# Editing a nanobody against FliL

The target is the flagellar protein FliL from Sphingomonas endophytica, possibly a single domain of it. The binder is a nanobody (VHH) of 118 residues.

Target sequence: MLGAAGAFTAQIVQKYQSETAQAQTSFIPVGAITIPLVMPDGRLSTYINVTAELEVSDAEAAHVGAQLPLLLNAVNMQAFRAPLSRGPDGRLPRFREIHHLIETAAAATFGRAAVRRVVVTQIAPQ

Starting nanobody: QVQLQESGGGLVQAGGSLRLSCAASAANFRVYFMGWYRQAPGKERAAAAAAASNGSTWAADSVKGRFTISRDNAKNTVYLQMNSLKPEDTAVYYCAAYVREGFGSYYWGQGTQVTVSS

The site combines a helical stretch of the target, from Asp58 to Pro69, with strand residues Ser26 to Ala32 and Glu53. Numbering runs sequentially along each chain and follows no antibody scheme. Every structure and every effect on binding here comes from computation, not experiment.

Each candidate is made from, and compared with, the best design so far, called the parent sequence. Edits always refer to the binder.

## 1. F33D

Phe33, in the binder's CDR1, rests against target Gly65 and Ala66. Replacing it with aspartate is predicted to diminish binding, and the candidate has no reliable pose. This small nonpolar patch probably offers little to compensate a buried charge. The parent sequence stays.

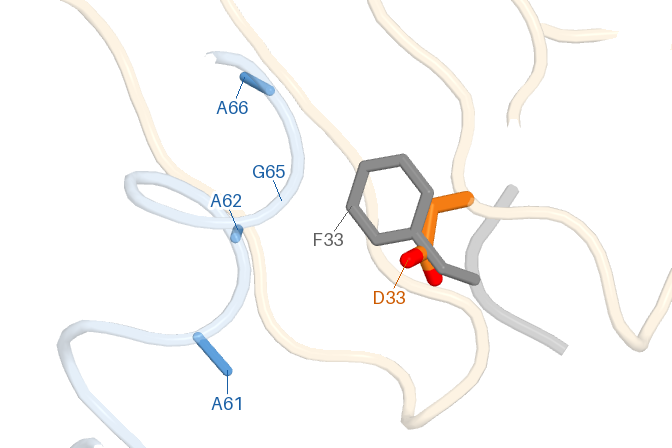
F33D near target Ala62, Gly65 and Ala66, with the old side chain gray, the new one orange and target residues blue. Each close-up shows one of several predicted models, with close polar atoms joined by dashes; the text counts only contacts that most of the models share.

## 2. A50Y, F103L and G104D

Binder Ala50 (CDR2) sits against target Ala66. In CDR3, Phe103 grazes target Ala32, while Gly104 grazes target Ala32 and Leu72. Together the edits are predicted to diminish binding and are dropped. The complex cannot be placed with confidence. Tyrosine may crowd the helix, but no edit can be singled out.

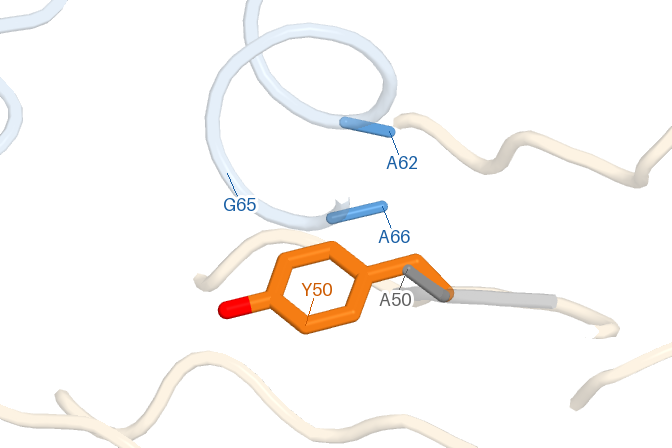
A50Y beside target Ala62, Gly65 and Ala66.

## 3. W58N

Binder Trp58, in CDR2, covers target Ala62, His63 and Ala66. Predicted binding diminishes with asparagine, so tryptophan stays. No dependable pose emerges, plausibly because a short polar side chain cannot replace the broad indole face on the helix.

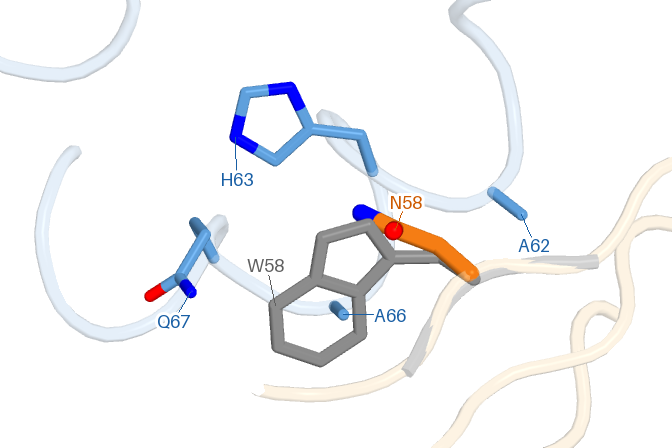
W58N overlaid on the parent's pose, with target Ala62, His63, Ala66 and Gln67.

## 4. F33P

Proline replaces the binder ring that lies over target Gly65 and Ala66. The edit is predicted to diminish binding and is discarded. The pose becomes uncertain. Proline has little reach and restricts the backbone, either of which could spoil the fit.

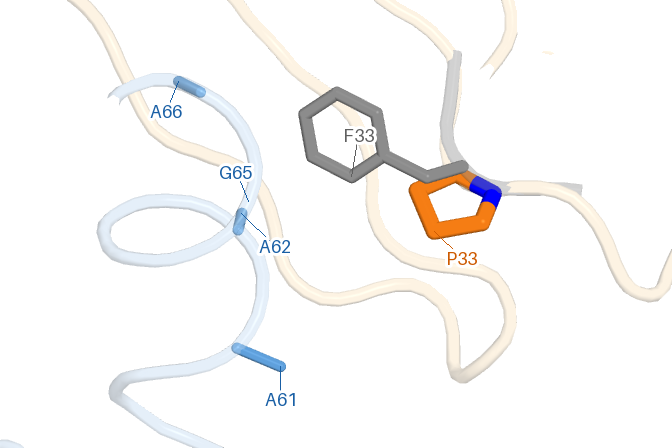
F33P superimposed on the parent's pose, near target Ala62, Gly65 and Ala66.

## 5. N54A

Binder Asn54, in CDR2, hydrogen-bonds to target Ser26. Alanine leaves predicted binding essentially unchanged, and the parent sequence is kept. Ala54 makes no persistent contact, which suggests that the bond adds little, perhaps because water can satisfy the same groups.

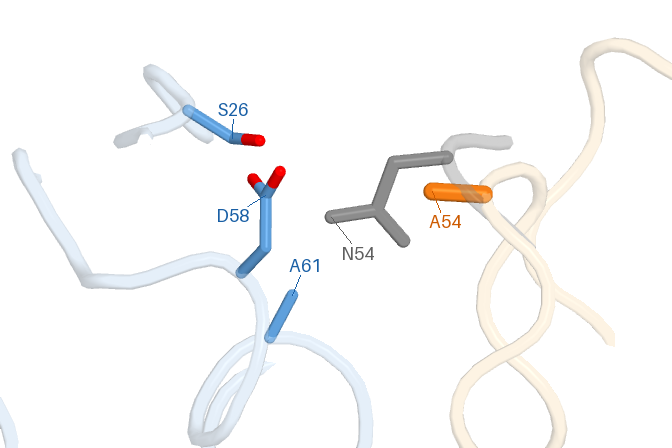
N54A with target Ser26, Asp58 and Ala61.

## 6. W58V

Valine takes the place of the binder tryptophan spanning target Ala62, His63 and Ala66. This candidate is predicted to diminish binding and is set aside. Its placement is unreliable. Nonpolar character alone seems insufficient here, and the size of the ring probably matters.

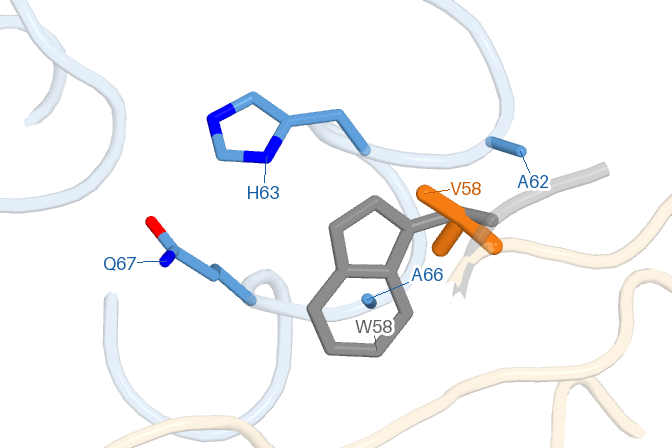
W58V with target Ala62, His63, Ala66 and Gln67.

## 7. F103T

Binder Phe103 only brushes target Ala32. Threonine is predicted to boost binding, and this candidate becomes the parent sequence. Thr103 brushes the same residue, so the contacts do not explain the gain. One possibility is that a small polar group suits this loosely engaged position better than a large hydrophobic ring.

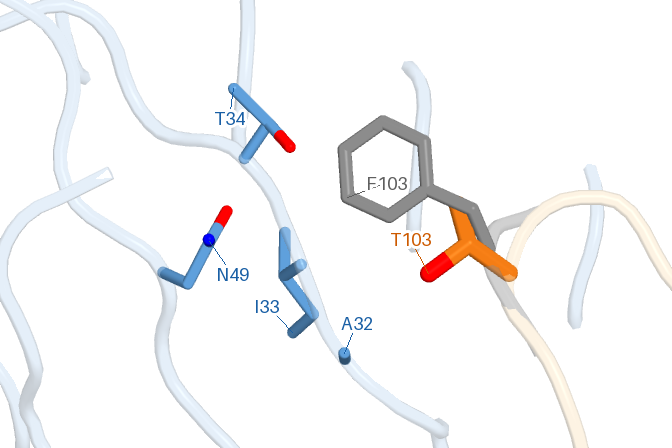
F103T near target Ala32, Ile33, Thr34 and Asn49.

## 8. Y98M

Binder Tyr98, in CDR3, hydrogen-bonds to the backbone of target Pro29 and lies against target Pro29 and Leu68. Methionine is predicted to boost binding and joins F103T in the parent sequence.

Met98 keeps only the Leu68 contact. Binder Tyr32 now meets target Ile28, and binder Trp58 reaches target Gln67. Meanwhile, binder Asn54 loses its bond to target Ser26, and binder Arg100 loses both its contact with target Pro29 and its salt bridge to target Glu53. The flexible side chain may let the nanobody settle differently, though this exchange of contacts does not clearly account for the gain.

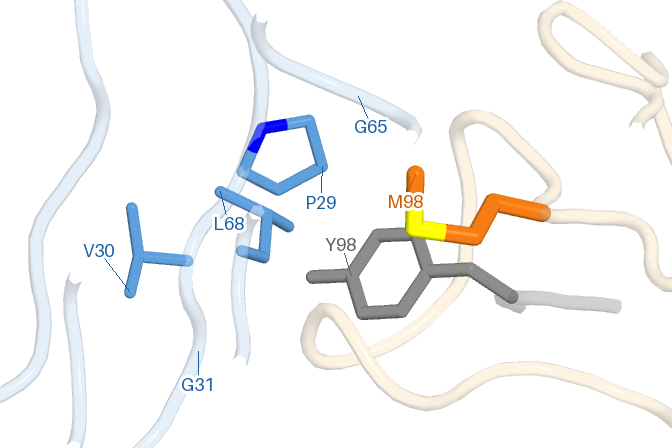
Y98M with target Pro29, Val30, Gly31, Gly65 and Leu68.

## 9. F33M

In this parent sequence, binder Phe33 covers target Ala62, Gly65 and Ala66. Methionine is predicted to diminish binding and is not kept.

Met33 touches only Gly65. Binder Ala50 gains target Ala62, but binder Tyr32 leaves target Ile28, and binder Ser56 loses its bond to the target Ala62 backbone. Thinner coverage of the helix may be the cost.

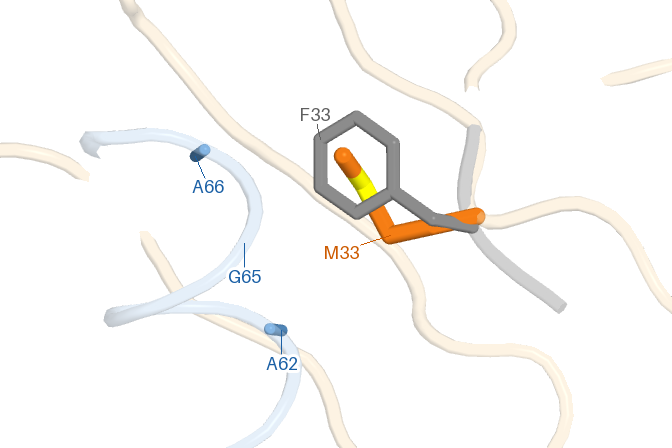
F33M facing target Ala62, Gly65 and Ala66.

## 10. F33L

Leucine now replaces binder Phe33 over target Ala62, Gly65 and Ala66. Predicted binding diminishes, and the parent sequence stands.

Like methionine, Leu33 retains only Gly65, while binder Ala50 picks up target Ala62 and binder Tyr32 loses target Ile28. With these neighbors, an aliphatic side chain apparently covers the helix less well than the ring.

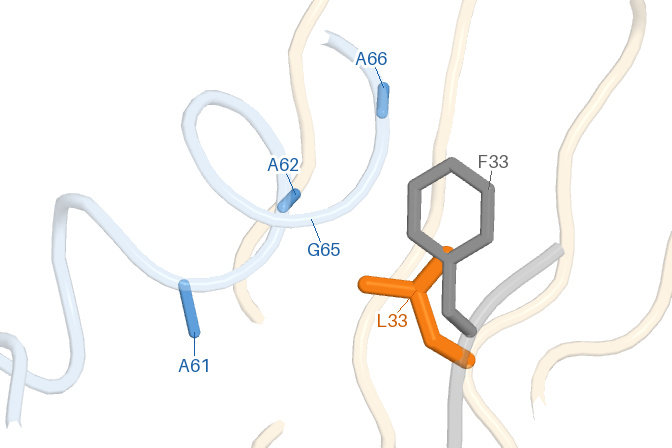
F33L beside target Ala61, Ala62, Gly65 and Ala66.

## 11. Y32L, F33L and M98Y

Binder Tyr32 (CDR1) contacts target Ile28 and Pro29, Phe33 covers target Ala62, Gly65 and Ala66, and Met98 touches target Leu68. The combination is predicted to boost binding and becomes the parent sequence, with Thr103 retained.

Leu32 rests on target Pro29, and Leu33 on target Ala62 and Gly65. The restored Tyr98 again bonds to the Pro29 backbone and contacts Pro29 and Leu68. Binder Arg100 recovers Pro29 and its salt bridge to target Glu53, and binder Ser56 bonds to the target Asp58 backbone.

F33L alone is unfavorable, and M98Y reverses a favorable edit, so these positions probably depend on one another. No single edit can take the credit.

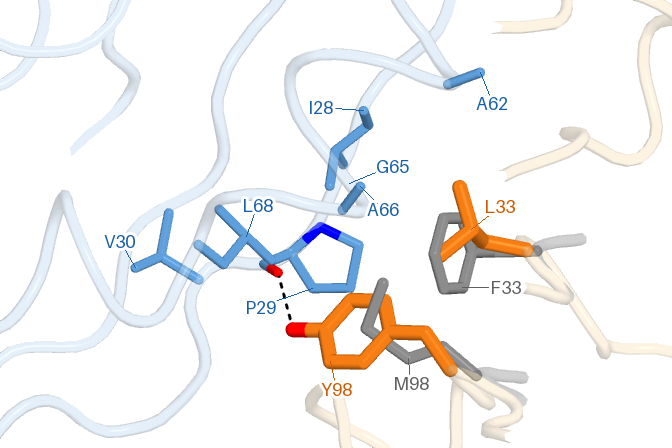
F33L and M98Y with target Pro29, Ala62, Gly65, Ala66 and Leu68.

## 12. W58Q

Binder Trp58 now extends across target Ala62, His63, Ala66 and Gln67. Glutamine is predicted to diminish binding sharply and is rejected. No trustworthy pose remains. Like asparagine and valine, it lacks the wide, flat surface that seems to seat CDR2 on the helix.

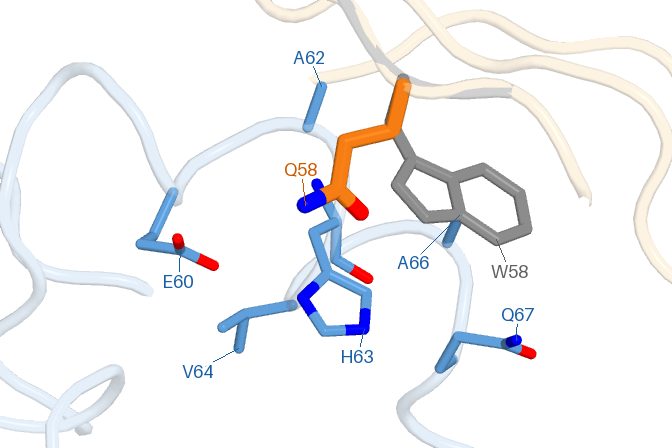
W58Q placed on the parent's pose, with target Ala62, His63, Ala66 and Gln67.

## 13. S53D

Binder Ser53, in CDR2, has no lasting contact with the target. Aspartate makes no appreciable difference to predicted binding and is not adopted. Asp53 also stays clear of the target, although binder Leu33 gains target Ala66. The charge is probably tolerated because it remains in solvent.

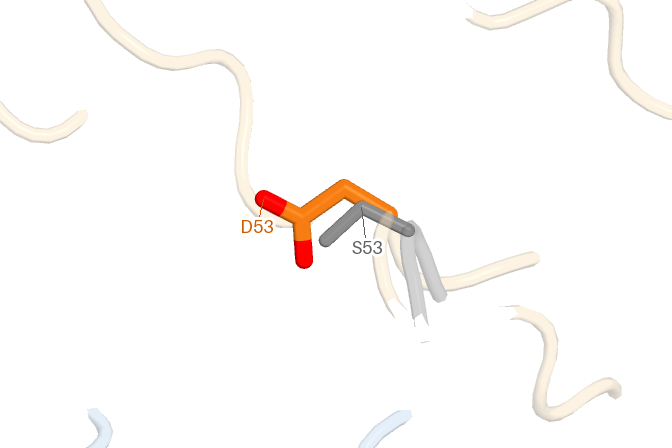
S53D, with no target residue near enough to draw.

## 14. A50L

Binder Ala50 lightly touches target Ala62 and Ala66. With leucine, predicted binding diminishes greatly, so alanine stays. The model finds no convincing pose. Light contact need not mean spare room: a larger side chain probably pushes the helix away, which would also fit the result for the candidate containing A50Y.

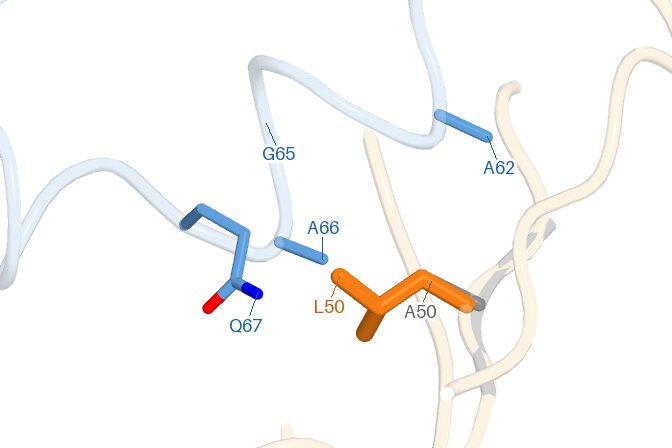
A50L overlaid on the parent's pose, with target Ala62, Gly65, Ala66 and Gln67.

## 15. L32R

Binder Leu32 leans on target Pro29. Arginine is predicted to diminish binding by a wide margin, and the parent sequence holds.

Arg32 gives up Pro29 and hydrogen-bonds to the backbone of target Phe27, while binder Arg100 loses its own bond to that backbone. The edit appears to sacrifice nonpolar contact just to swap one donor for another, and the two positive charges may also repel.

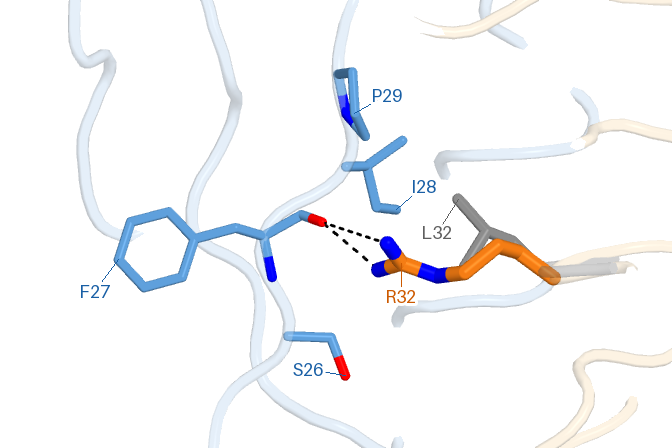
L32R beside target Ser26, Phe27, Ile28 and Pro29.

## 16. N54H

Binder Asn54 hydrogen-bonds to target Ser26 and the target Asp58 backbone. Predicted binding is about level with histidine, so asparagine remains.

His54 keeps the Ser26 bond and trades the backbone bond for contact with target Asp58 and Ala61, while binder Ala52 loses Ala61. Together with N54A, this suggests a permissive position.

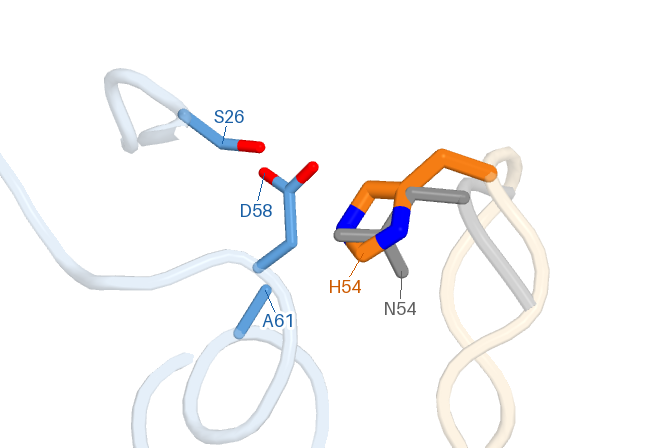
N54H near target Ser26, Asp58 and Ala61.

## 17. Y98F

Binder Tyr98 bonds to the target Pro29 backbone and nestles against target Pro29 and Leu68. Removing its hydroxyl is predicted to diminish binding, and the edit is not kept.

Phe98 preserves the nonpolar contacts but loses the hydrogen bond, and a new bond between the backbones of binder Thr103 and target Gly31 does not make up the difference. A ring here seems to benefit from the hydroxyl, although the earlier gain with methionine shows that the bond is not needed in every setting.

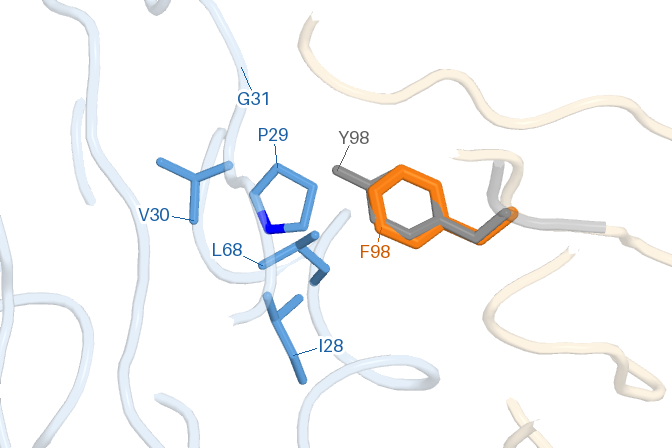
Y98F with target Pro29, Val30, Gly31 and Leu68.

## What the predictions favor against FliL

The best design is candidate 11, which differs from the start by Y32L, F33L and F103T. It is predicted to bind far better than the starting nanobody, and its interface is modelled with confidence.

Final sequence: QVQLQESGGGLVQAGGSLRLSCAASAANFRVLLMGWYRQAPGKERAAAAAAASNGSTWAADSVKGRFTISRDNAKNTVYLQMNSLKPEDTAVYYCAAYVREGTGSYYWGQGTQVTVSS

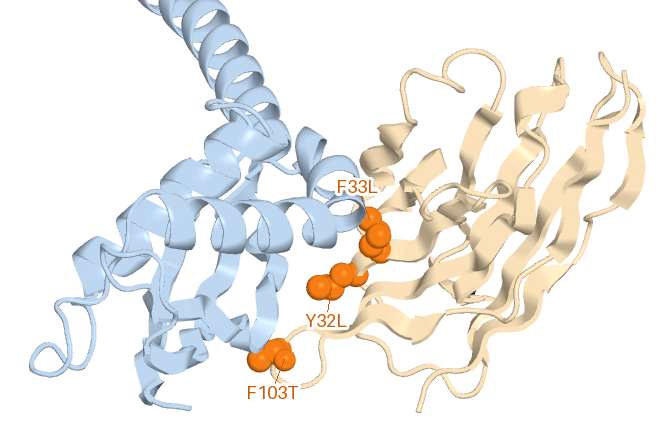
The final complex, with the target pale blue, the binder pale orange and side chains that differ from the start as orange spheres.

On the target helix, the predictions favor close nonpolar coverage. Binder position 58 needs a broad ring, here tryptophan, across target Ala62, His63, Ala66 and Gln67, and position 50 should stay small. Position 33 suits a sizeable hydrophobic residue: phenylalanine, or leucine when accompanied by Leu32 and Tyr98. Binder Tyr37, Ser56 and Tyr106 add hydrogen bonds to the target backbone, though none is tested by an edit.

Around target Pro29, the favored arrangement has a nonpolar side chain at binder position 32 and tyrosine at 98, which bridges to target Leu68. Binder Arg100, also untested, bonds to the target Phe27 backbone and pairs with target Glu53. Threonine is preferred to phenylalanine at binder position 103, while 53 and 54 tolerate the substitutions tried.

The changes to avoid in the binder are a smaller side chain at 58, bulk at 50, aspartate or proline at 33, arginine at 32 and phenylalanine at 98. Positions 32, 33 and 98 are best judged together, since an edit predicted to diminish binding alone can belong to a combination predicted to boost it.